# Substitutions in a nanobody against a pithovirus sulfhydryl oxidase

The target is a sulfhydryl oxidase from pithoviruses.

Target sequence: MCDPISTDPKKFGCGVWFSIHMLARNCKKDSDEDNFISFMNMISQTIPCKRCREHCVRFMETHKMENFKGLIDNFGNRIGLFKWSVSIHNSVNLRLGKPLVNMSDAYMIYDADIMCQDKCGTD

Starting nanobody (the binder), numbered sequentially along the chain: QVQLVESGGGLVQPRGSLRLSCAASGFTSSIIYVSWYRQAPGKEREMVSTILVALGDTNYSDSVKGRFTISRDNAKNTVYLHMNSLKPEDTAVYYCNAETIPGNPWGQGTQVTVSS

This is the structural model for those sequences.
Amino acid sequence: MCDPISTDPKKFGCGVWFSIHMLARNCKKDSDEDNFISFMNMISQTIPCKRCREHCVRFMETHKMENFKGLIDNFGNRIGLFKWSVSIHNSVNLRLGKPLVNMSDAYMIYDADIMCQDKCGTD
Amino acid sequence: QVQLVESGGGLVQPRGSLRLSCAASGFTSSIIYVSWYRQAPGKEREMVSTILVALGDTNYSDSVKGRFTISRDNAKNTVYLHMNSLKPEDTAVYYCNAETIPGNPWGQGTQVTVSS
């Protein structure tokens, strides 16, 4: 679990990736997807590692998020931007010599049913 | 849709070399990265190497580092696995896999056999 107050670069990256994946996972309509794209454009400029920042900017230029909008799975879920978010993360993992995460494992990690839905922090 | 066809497998002597090809067709502009996997008899399929097709970055499993090289020819929509210093334990069916929009298709595989 990432320390939410930490300014440690290793822990900062963990929290940023979590936010990216959760926002992408929760896109339900076109405006959610547009909001995610705006978020990614802002956050790409704030990545603390210069090499990681430049890589992500190049990835975003090469693989336009707009091409992932509106992609629906067999259950009606908008999966395109989540797939994009996993793909950019894997492109960073590849550069760092880390294992790639497949989509099935990524869905398990960021499963909305595991996340608090209605009663976070109330009881 | 993206379709992948592997070629270049065969029988080779130990310490020999082989080049595998993974030719992509269809909507190839949607390909983000291509990976080579292999599956030996009685073993699970394992990742060998990955290349970001547009950006050129690569990764290798520890078992093949220094011996195998992944490369691409984007004009031909083809990814290669250059295998050098081959060992009997490299014997497997080699598959290519692509991460694309919207899927991640697999090729049908090509057999590599390194004689003992």

All structures and binding outcomes here are computed predictions, and none has been measured experimentally.

## 1. Tyr33 to Leu and Leu55 to Phe

In the binder's CDR1, Tyr33 hydrogen-bonds to target Asn90 and lies against Leu100. In CDR2, Leu55 rests on target Arg58 and Phe59.

The variant's predicted affinity decreases, so the starting design remains the running best. No reliable placement on the target emerges. Losing a ring at 33 or adding one at 55 could spoil the fit, and this pair cannot distinguish the two.

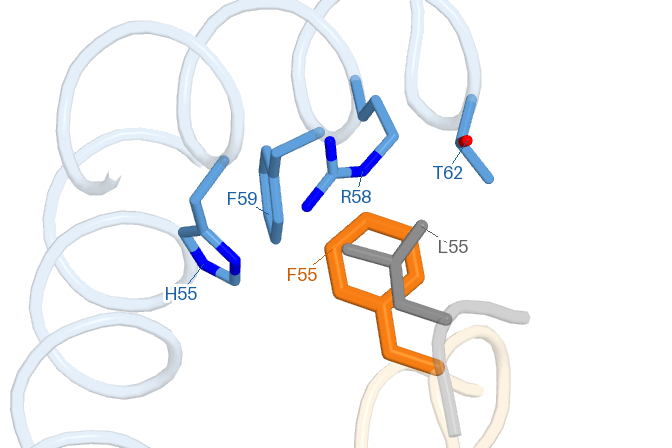
Leu55 to Phe near target His55, Arg58, Phe59 and Thr62, with the old side chain gray, the new one orange and target residues blue. In every panel, a dashed line is a polar contact in that particular model; some don't hold up in repeat predictions, and the text doesn't count them.

## 2. Leu55 to Thr and Asn104 to Asp

Binder Leu55 covers target Arg58 and Phe59, while Asn104 in CDR3 only grazes target Lys83.

Here the substitutions sharply lower predicted binding, and the binding position becomes uncertain. Threonine may be too short and polar to replace leucine, although the new negative charge at 104 could also contribute.

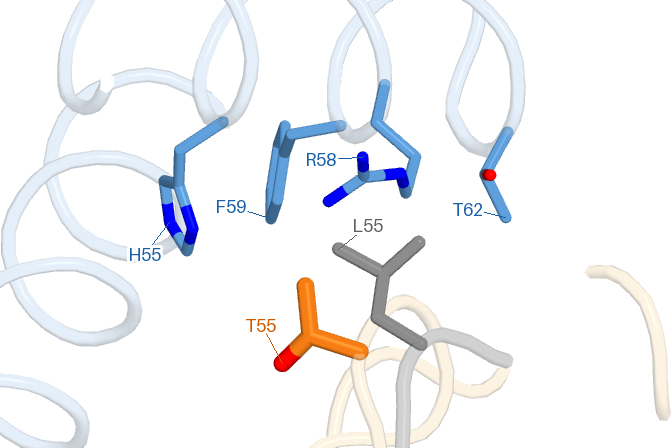
Leu55 to Thr beside target Arg58, Phe59 and Thr62.

## 3. Ile31 to Val and Asp57 to Tyr

Binder Ile31 in CDR1 brushes target His63. Asp57 in CDR2 lies against target Arg95 and forms a salt bridge with it.

In this binder, the pair reduces predicted binding. Val31 still brushes His63, and Tyr57 meets target His55 and Arg95, but the salt bridge is gone. Binder Ile101 gains target Lys83 and Trp84, while Leu55 leaves target Phe59. The new contacts apparently do not repay the losses, though neither substitution is tested alone.

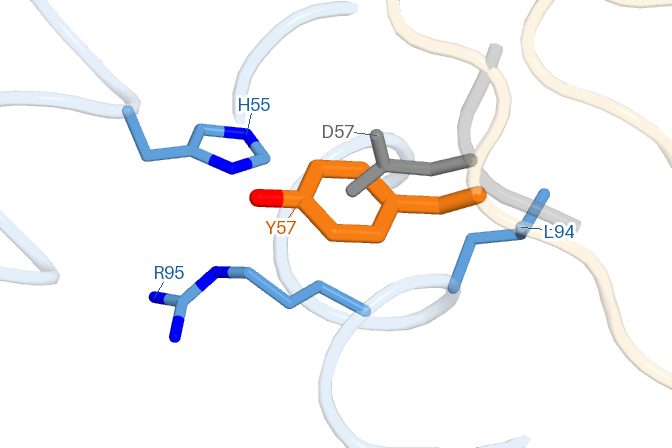
Asp57 to Tyr near target His55, Leu94 and Arg95.

## 4. Leu55 to Ala

This variant changes only binder Leu55, the CDR2 side chain on target Arg58 and Phe59.

With alanine, the binder is predicted to hold the target less firmly, and it has no dependable docked position. A methyl group probably cannot cover the phenylalanine ring and the arginine's hydrocarbon stem as leucine does.

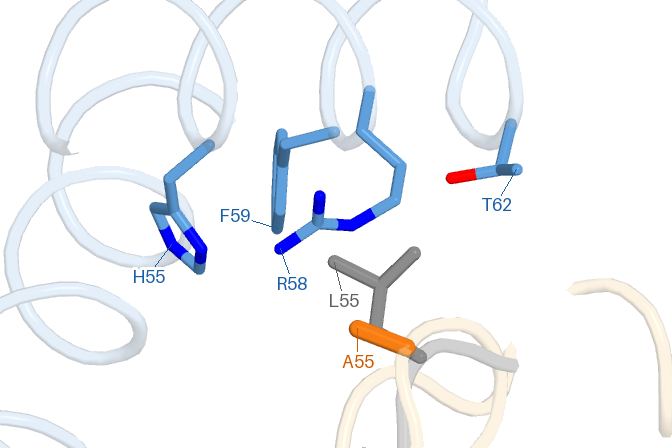
Leu55 to Ala beside target Arg58, Phe59 and Thr62.

## 5. Pro102 to Leu

In the binder's CDR3, Pro102 makes a backbone hydrogen bond to target Lys83.

For this substitution, binding is expected to rise greatly, and the variant becomes the running best. Leu102 gives up the hydrogen bond and settles against target Leu71. The hydrophobic contact may help, as may freeing the loop from proline's rigid ring.

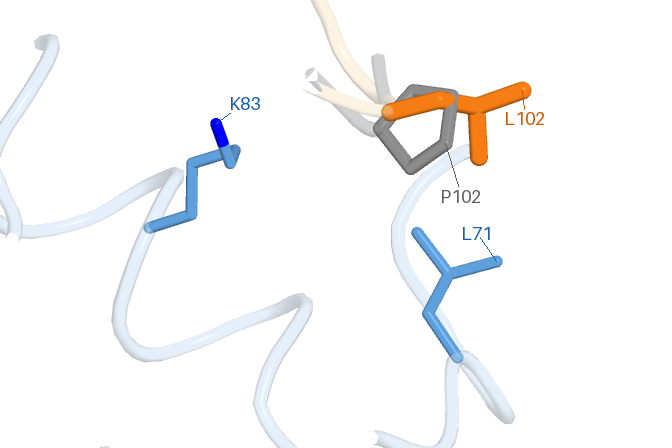
Pro102 to Leu near target Leu71 and Lys83.

## 6. Thr50 to Leu

Binder Thr50, at the start of CDR2, sits against target Leu94 and Leu100.

In silico, the variant's affinity declines steeply relative to the running best, and its placement is unreliable. Leucine would seem to suit these hydrophobic neighbors, but there may be room only for something as compact as threonine.

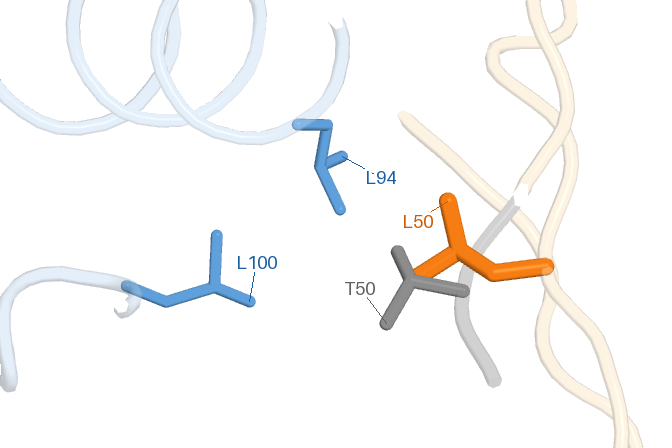
Thr50 to Leu beside target Leu94 and Leu100.

## 7. Ile32 to Thr

Binder Ile32 in CDR1 nestles among target Phe59, His63, Phe68 and Ser87.

The variant's predicted affinity decreases greatly, with no trustworthy arrangement of the complex. Threonine keeps isoleucine's branching but is smaller and carries a hydroxyl, which probably suits this largely aromatic pocket poorly.

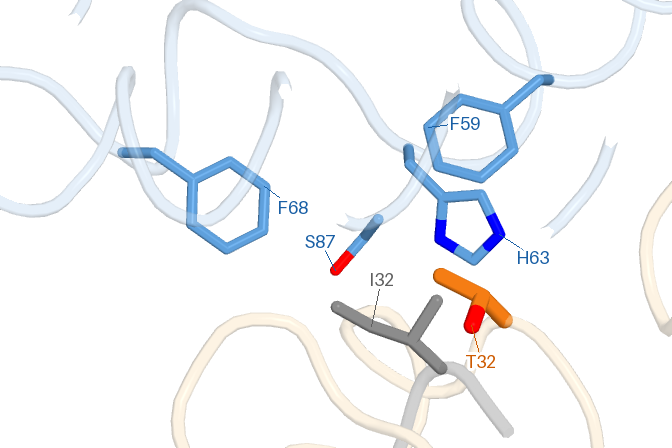
Ile32 to Thr among target Phe59, His63, Phe68 and Ser87.

## 8. Tyr33 to Leu

Binder Tyr33, which hydrogen-bonds to target Asn90 and touches Leu100, now changes on its own.

Here leucine lowers predicted binding by a wide margin and leaves the docking uncertain. The substitution removes both hydroxyl and flat ring, and either could matter. It may also account for some of the loss in variant 1.

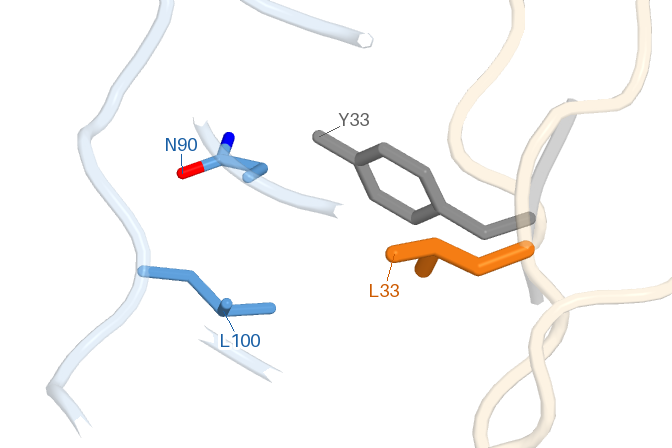
Tyr33 to Leu beside target Asn90 and Leu100.

## 9. Asp57 to Ser and Gly103 to Asn

In the running best, binder Asp57 rests on target Arg95, and Gly103 in CDR3 makes only glancing contact with target Lys83.

In this binder, the pair strongly reduces predicted binding, and no clear binding position is found. Serine removes a negative charge next to the arginine, while asparagine restricts a flexible point in the loop. Either could be responsible.

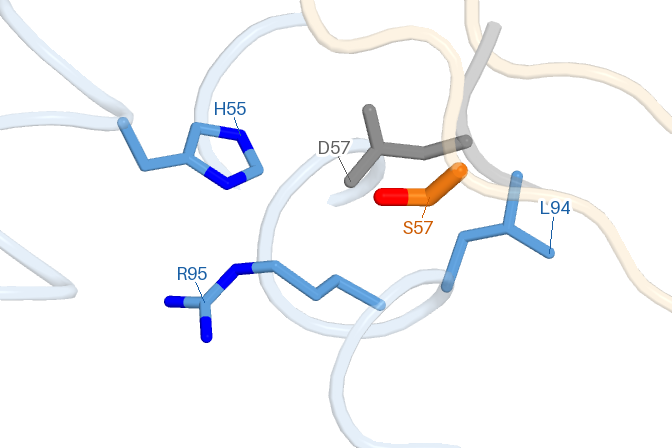
Asp57 to Ser near target His55, Leu94 and Arg95.

## 10. Ile51 to Ser and Leu102 to Val

Binder Ile51 in CDR2 hardly reaches target Leu94, while Leu102 leans on target Leu71.

With these substitutions, the binder is predicted to hold the target much less firmly and cannot be placed reliably. Position 51 usually faces a nanobody's core, so serine may weaken the support for CDR2. The shorter, beta-branched valine could also disturb CDR3.

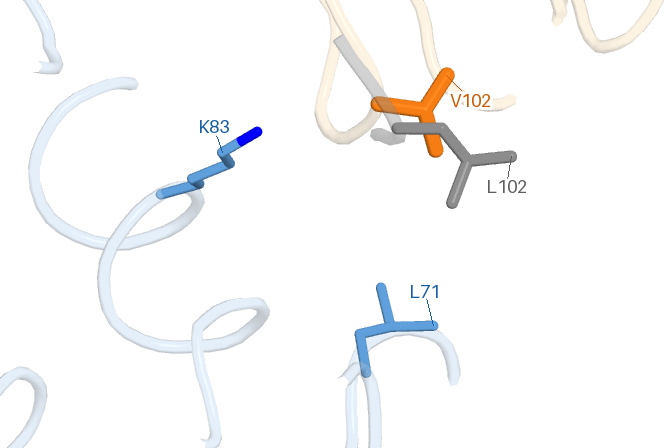
Leu102 to Val near target Leu71 and Lys83.

## 11. Ile51 to Pro

Binder Ile51, with its marginal contact to target Leu94, is the only residue changed.

For proline, binding is expected to fall steeply, and the complex is again poorly defined. So faint a contact does not explain the loss. Proline lacks a backbone NH and may distort the strand leading into CDR2, consistent with a structural role for isoleucine.

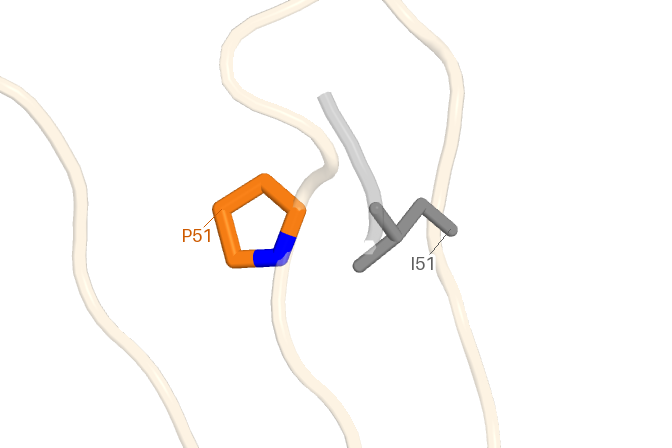
Ile51 to Pro, with no target residue close enough to be drawn.

## 12. Tyr33 to Phe and Gly103 to Asn

Binder Tyr33 hydrogen-bonds to target Asn90 and lies on Leu100, while Gly103 skims target Lys83.

In silico, the variant's affinity improves over the running best, and both substitutions are carried forward. Phe33 loses the hydrogen bond but lies along target Ser87, Asn90, Ser91 and Leu94. Asn103 still only skims Lys83.

Elsewhere, binder Asp57 gains target Leu94, Glu99 rests against Lys83, and Asn104 hydrogen-bonds to that lysine, while binder Leu52 leaves target Ser91. The ring may seat better without its hydroxyl, but this pair alone cannot assign the credit.

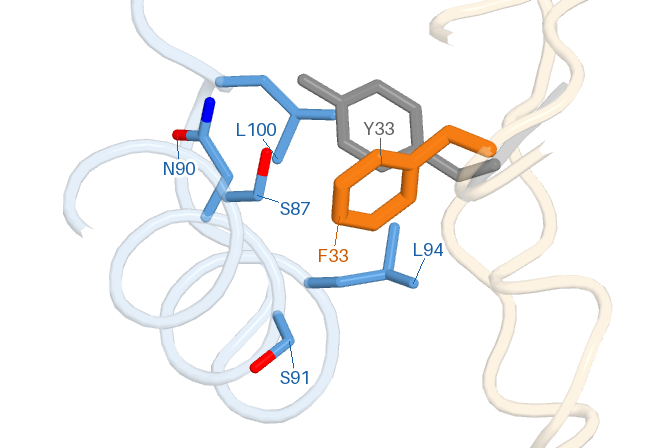
Tyr33 to Phe among target Ser87, Asn90, Ser91, Leu94 and Leu100.

## 13. Leu102 to Asn

Binder Leu102 provides CDR3 with a hydrophobic contact to target Leu71.

The variant's predicted affinity is roughly maintained, and the running best keeps leucine. Asn102 only grazes Leu71, and binder Asn104 loses its hydrogen bond to target Lys83. Neither interaction seems essential here, which suggests that the gain in variant 5 owes more to removing proline than to adding a hydrophobic side chain.

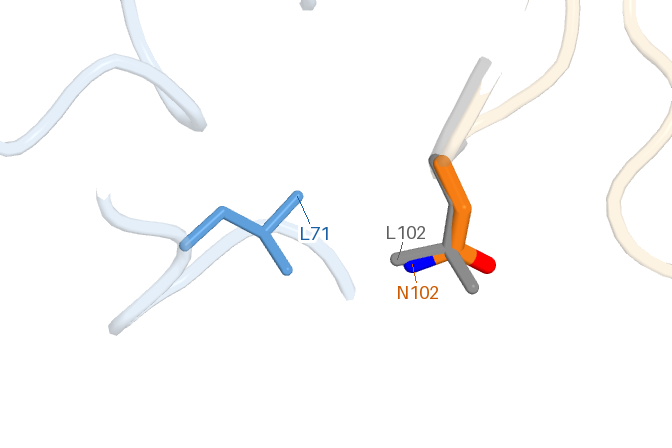
Leu102 to Asn beside target Leu71.

## 14. Phe33 to Tyr

Binder Phe33 lies along target Ser87, Asn90, Ser91 and Leu94. This substitution restores the hydroxyl while keeping Asn103.

Here tyrosine sharply lowers predicted binding. It recovers the hydrogen bond to Asn90 and the contact with target Leu100, but leaves Ser87, Ser91 and Leu94. Binder Leu52 trades target Phe59 for Ser91, Asp57 loses Leu94, and Glu99 no longer lies snugly against Lys83.

This reversal isolates position 33 and points to phenylalanine as the source of the gain in variant 12. The hydroxyl probably holds the ring in a less favorable position, at a cost its hydrogen bond does not repay.

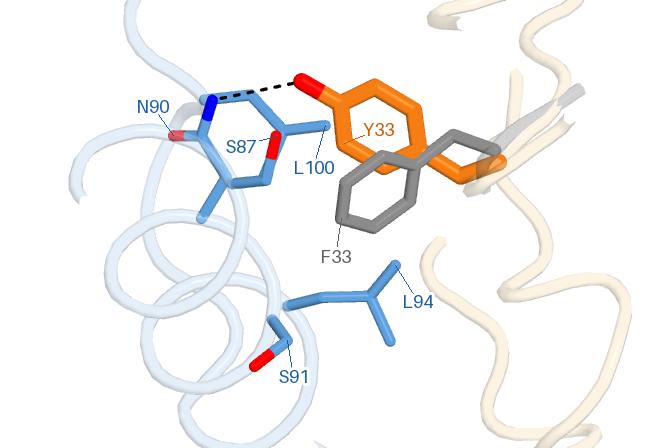
Phe33 to Tyr among target Ser87, Asn90, Ser91, Leu94 and Leu100.

## 15. Ile101 to Asp and Asn103 to Tyr

In the binder's CDR3, Ile101 rests on target Phe68, and Asn103 lightly touches target Lys83.

In this binder, the pair reduces predicted binding. Asp101 contacts target Phe68 and Leu71, and Leu102 gains target Ile79, but Tyr103 finds no lasting partner. Placing a charge against hydrophobic residues is a plausible cost, though the tyrosine may share the blame.

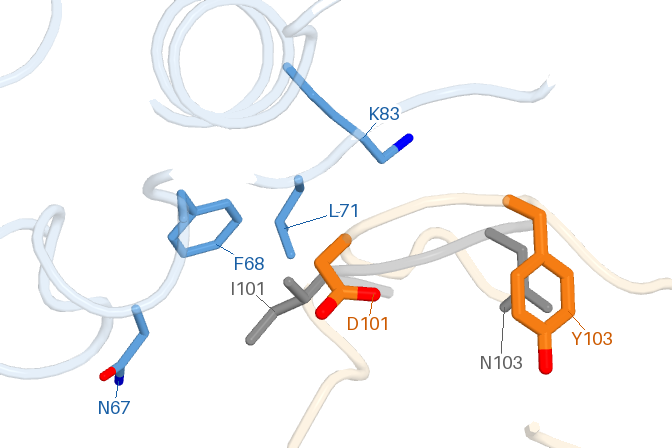
Ile101 to Asp and Asn103 to Tyr near target Asn67, Phe68, Leu71 and Lys83.

## 16. Phe33 to His and Leu52 to Phe

Binder Phe33 covers target Ser87, Asn90, Ser91 and Leu94, while Leu52 in CDR2 touches target Phe59.

With both substitutions, the binder is predicted to hold the target far less firmly, and it shifts position. His33 makes no stable contact, and Phe52 meets Leu94 instead of Phe59. Binder Phe27 and Ser30 reach target Phe68, and the Ser29 backbone hydrogen-bonds to target His63. However, binder Ile32 loses His63 and Phe68, and Thr50 loses Leu94. A more polar ring at 33, extra bulk at 52, or both may dislodge the binder.

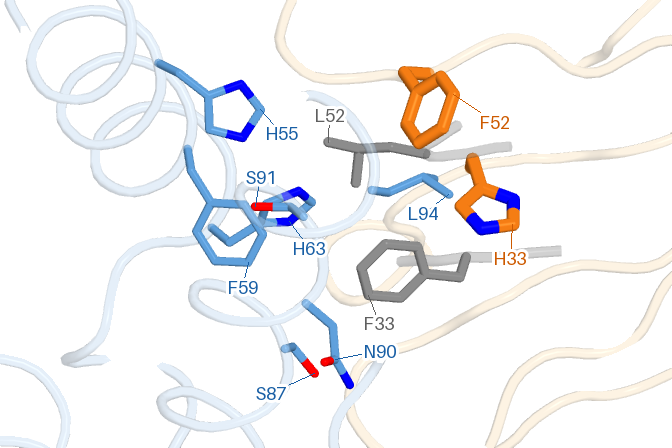
Phe33 to His and Leu52 to Phe near target Phe59, Ser87, Asn90, Ser91 and Leu94.

## 17. Glu99 to Asp

Binder Glu99 in CDR3 lies against target Lys83 and forms a salt bridge with it.

For aspartate, binding is expected to rise, and the variant becomes the running best. Asp99 keeps the salt bridge without the close packing. Binder Thr50 loses target Leu100, and Asn104 loses its hydrogen bond to Lys83. These contacts do not explain the gain, although a shorter side chain may give up less flexibility in forming the same charge pair.

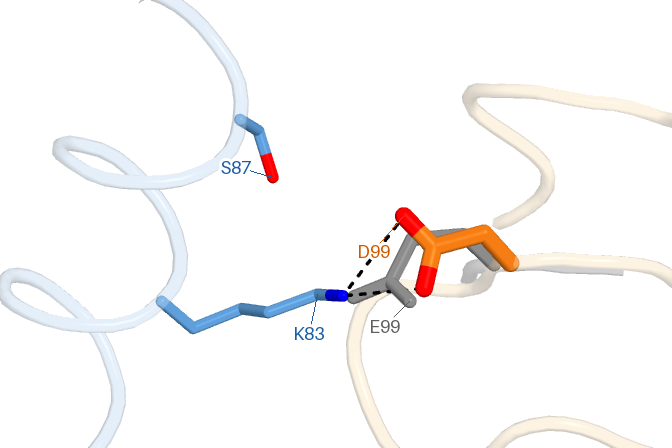
Glu99 to Asp near target Lys83 and Ser87.

## What the target wants from a binder

The best design overall carries Tyr33 to Phe, Glu99 to Asp, Pro102 to Leu and Gly103 to Asn. Its predicted binding is far better than the starting design's, and its interface is modelled with confidence.

Final sequence: QVQLVESGGGLVQPRGSLRLSCAASGFTSSIIFVSWYRQAPGKEREMVSTILVALGDTNYSDSVKGRFTISRDNAKNTVYLHMNSLKPEDTAVYYCNADTILNNPWGQGTQVTVSS

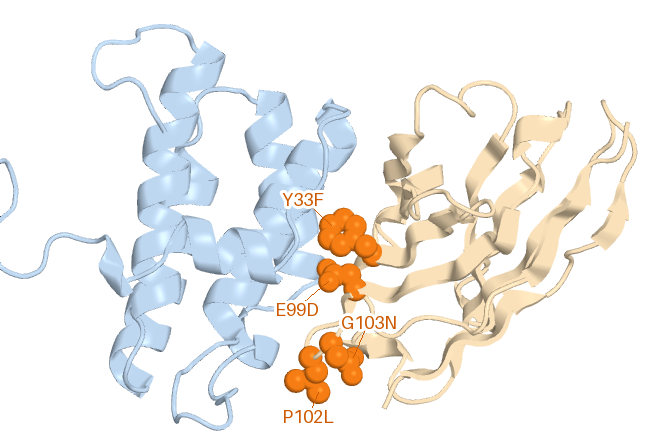
The final complex, with the target pale blue, the binder pale orange and the side chains that differ from the start as orange spheres.

The predictions favor hydrophobic side chains at the heart of CDR1. Binder Ile32 fills the pocket of target Phe59, His63, Phe68 and Ser87, where threonine fares badly. Phe33 spans target Ser87, Asn90, Ser91, Leu94 and Leu100. It outperforms tyrosine, and no variant with leucine or histidine there does well.

In CDR2, they favor compact Thr50 against target Leu94 and leucine at 55 against target Arg58, Phe59 and Thr62. Binder Leu52 on target Phe59 and Asp57 on target Arg95 also appear worth keeping, as does Ile51 for support, though much of that evidence comes from paired substitutions.

In CDR3, they favor a short acidic side chain at 99 to pair with target Lys83 and, more tentatively, hydrophobic Ile101 on target Phe68. Position 102 takes leucine beside target Leu71 or, about equally well, asparagine. Asn103 has no demonstrated benefit of its own.

The predictions argue against proline at 51 or 102, extra bulk at 50, shrinking 32 or 55, and a ring hydroxyl at 33. On this surface, a well-seated side chain appears to count for more than an added hydrogen bond.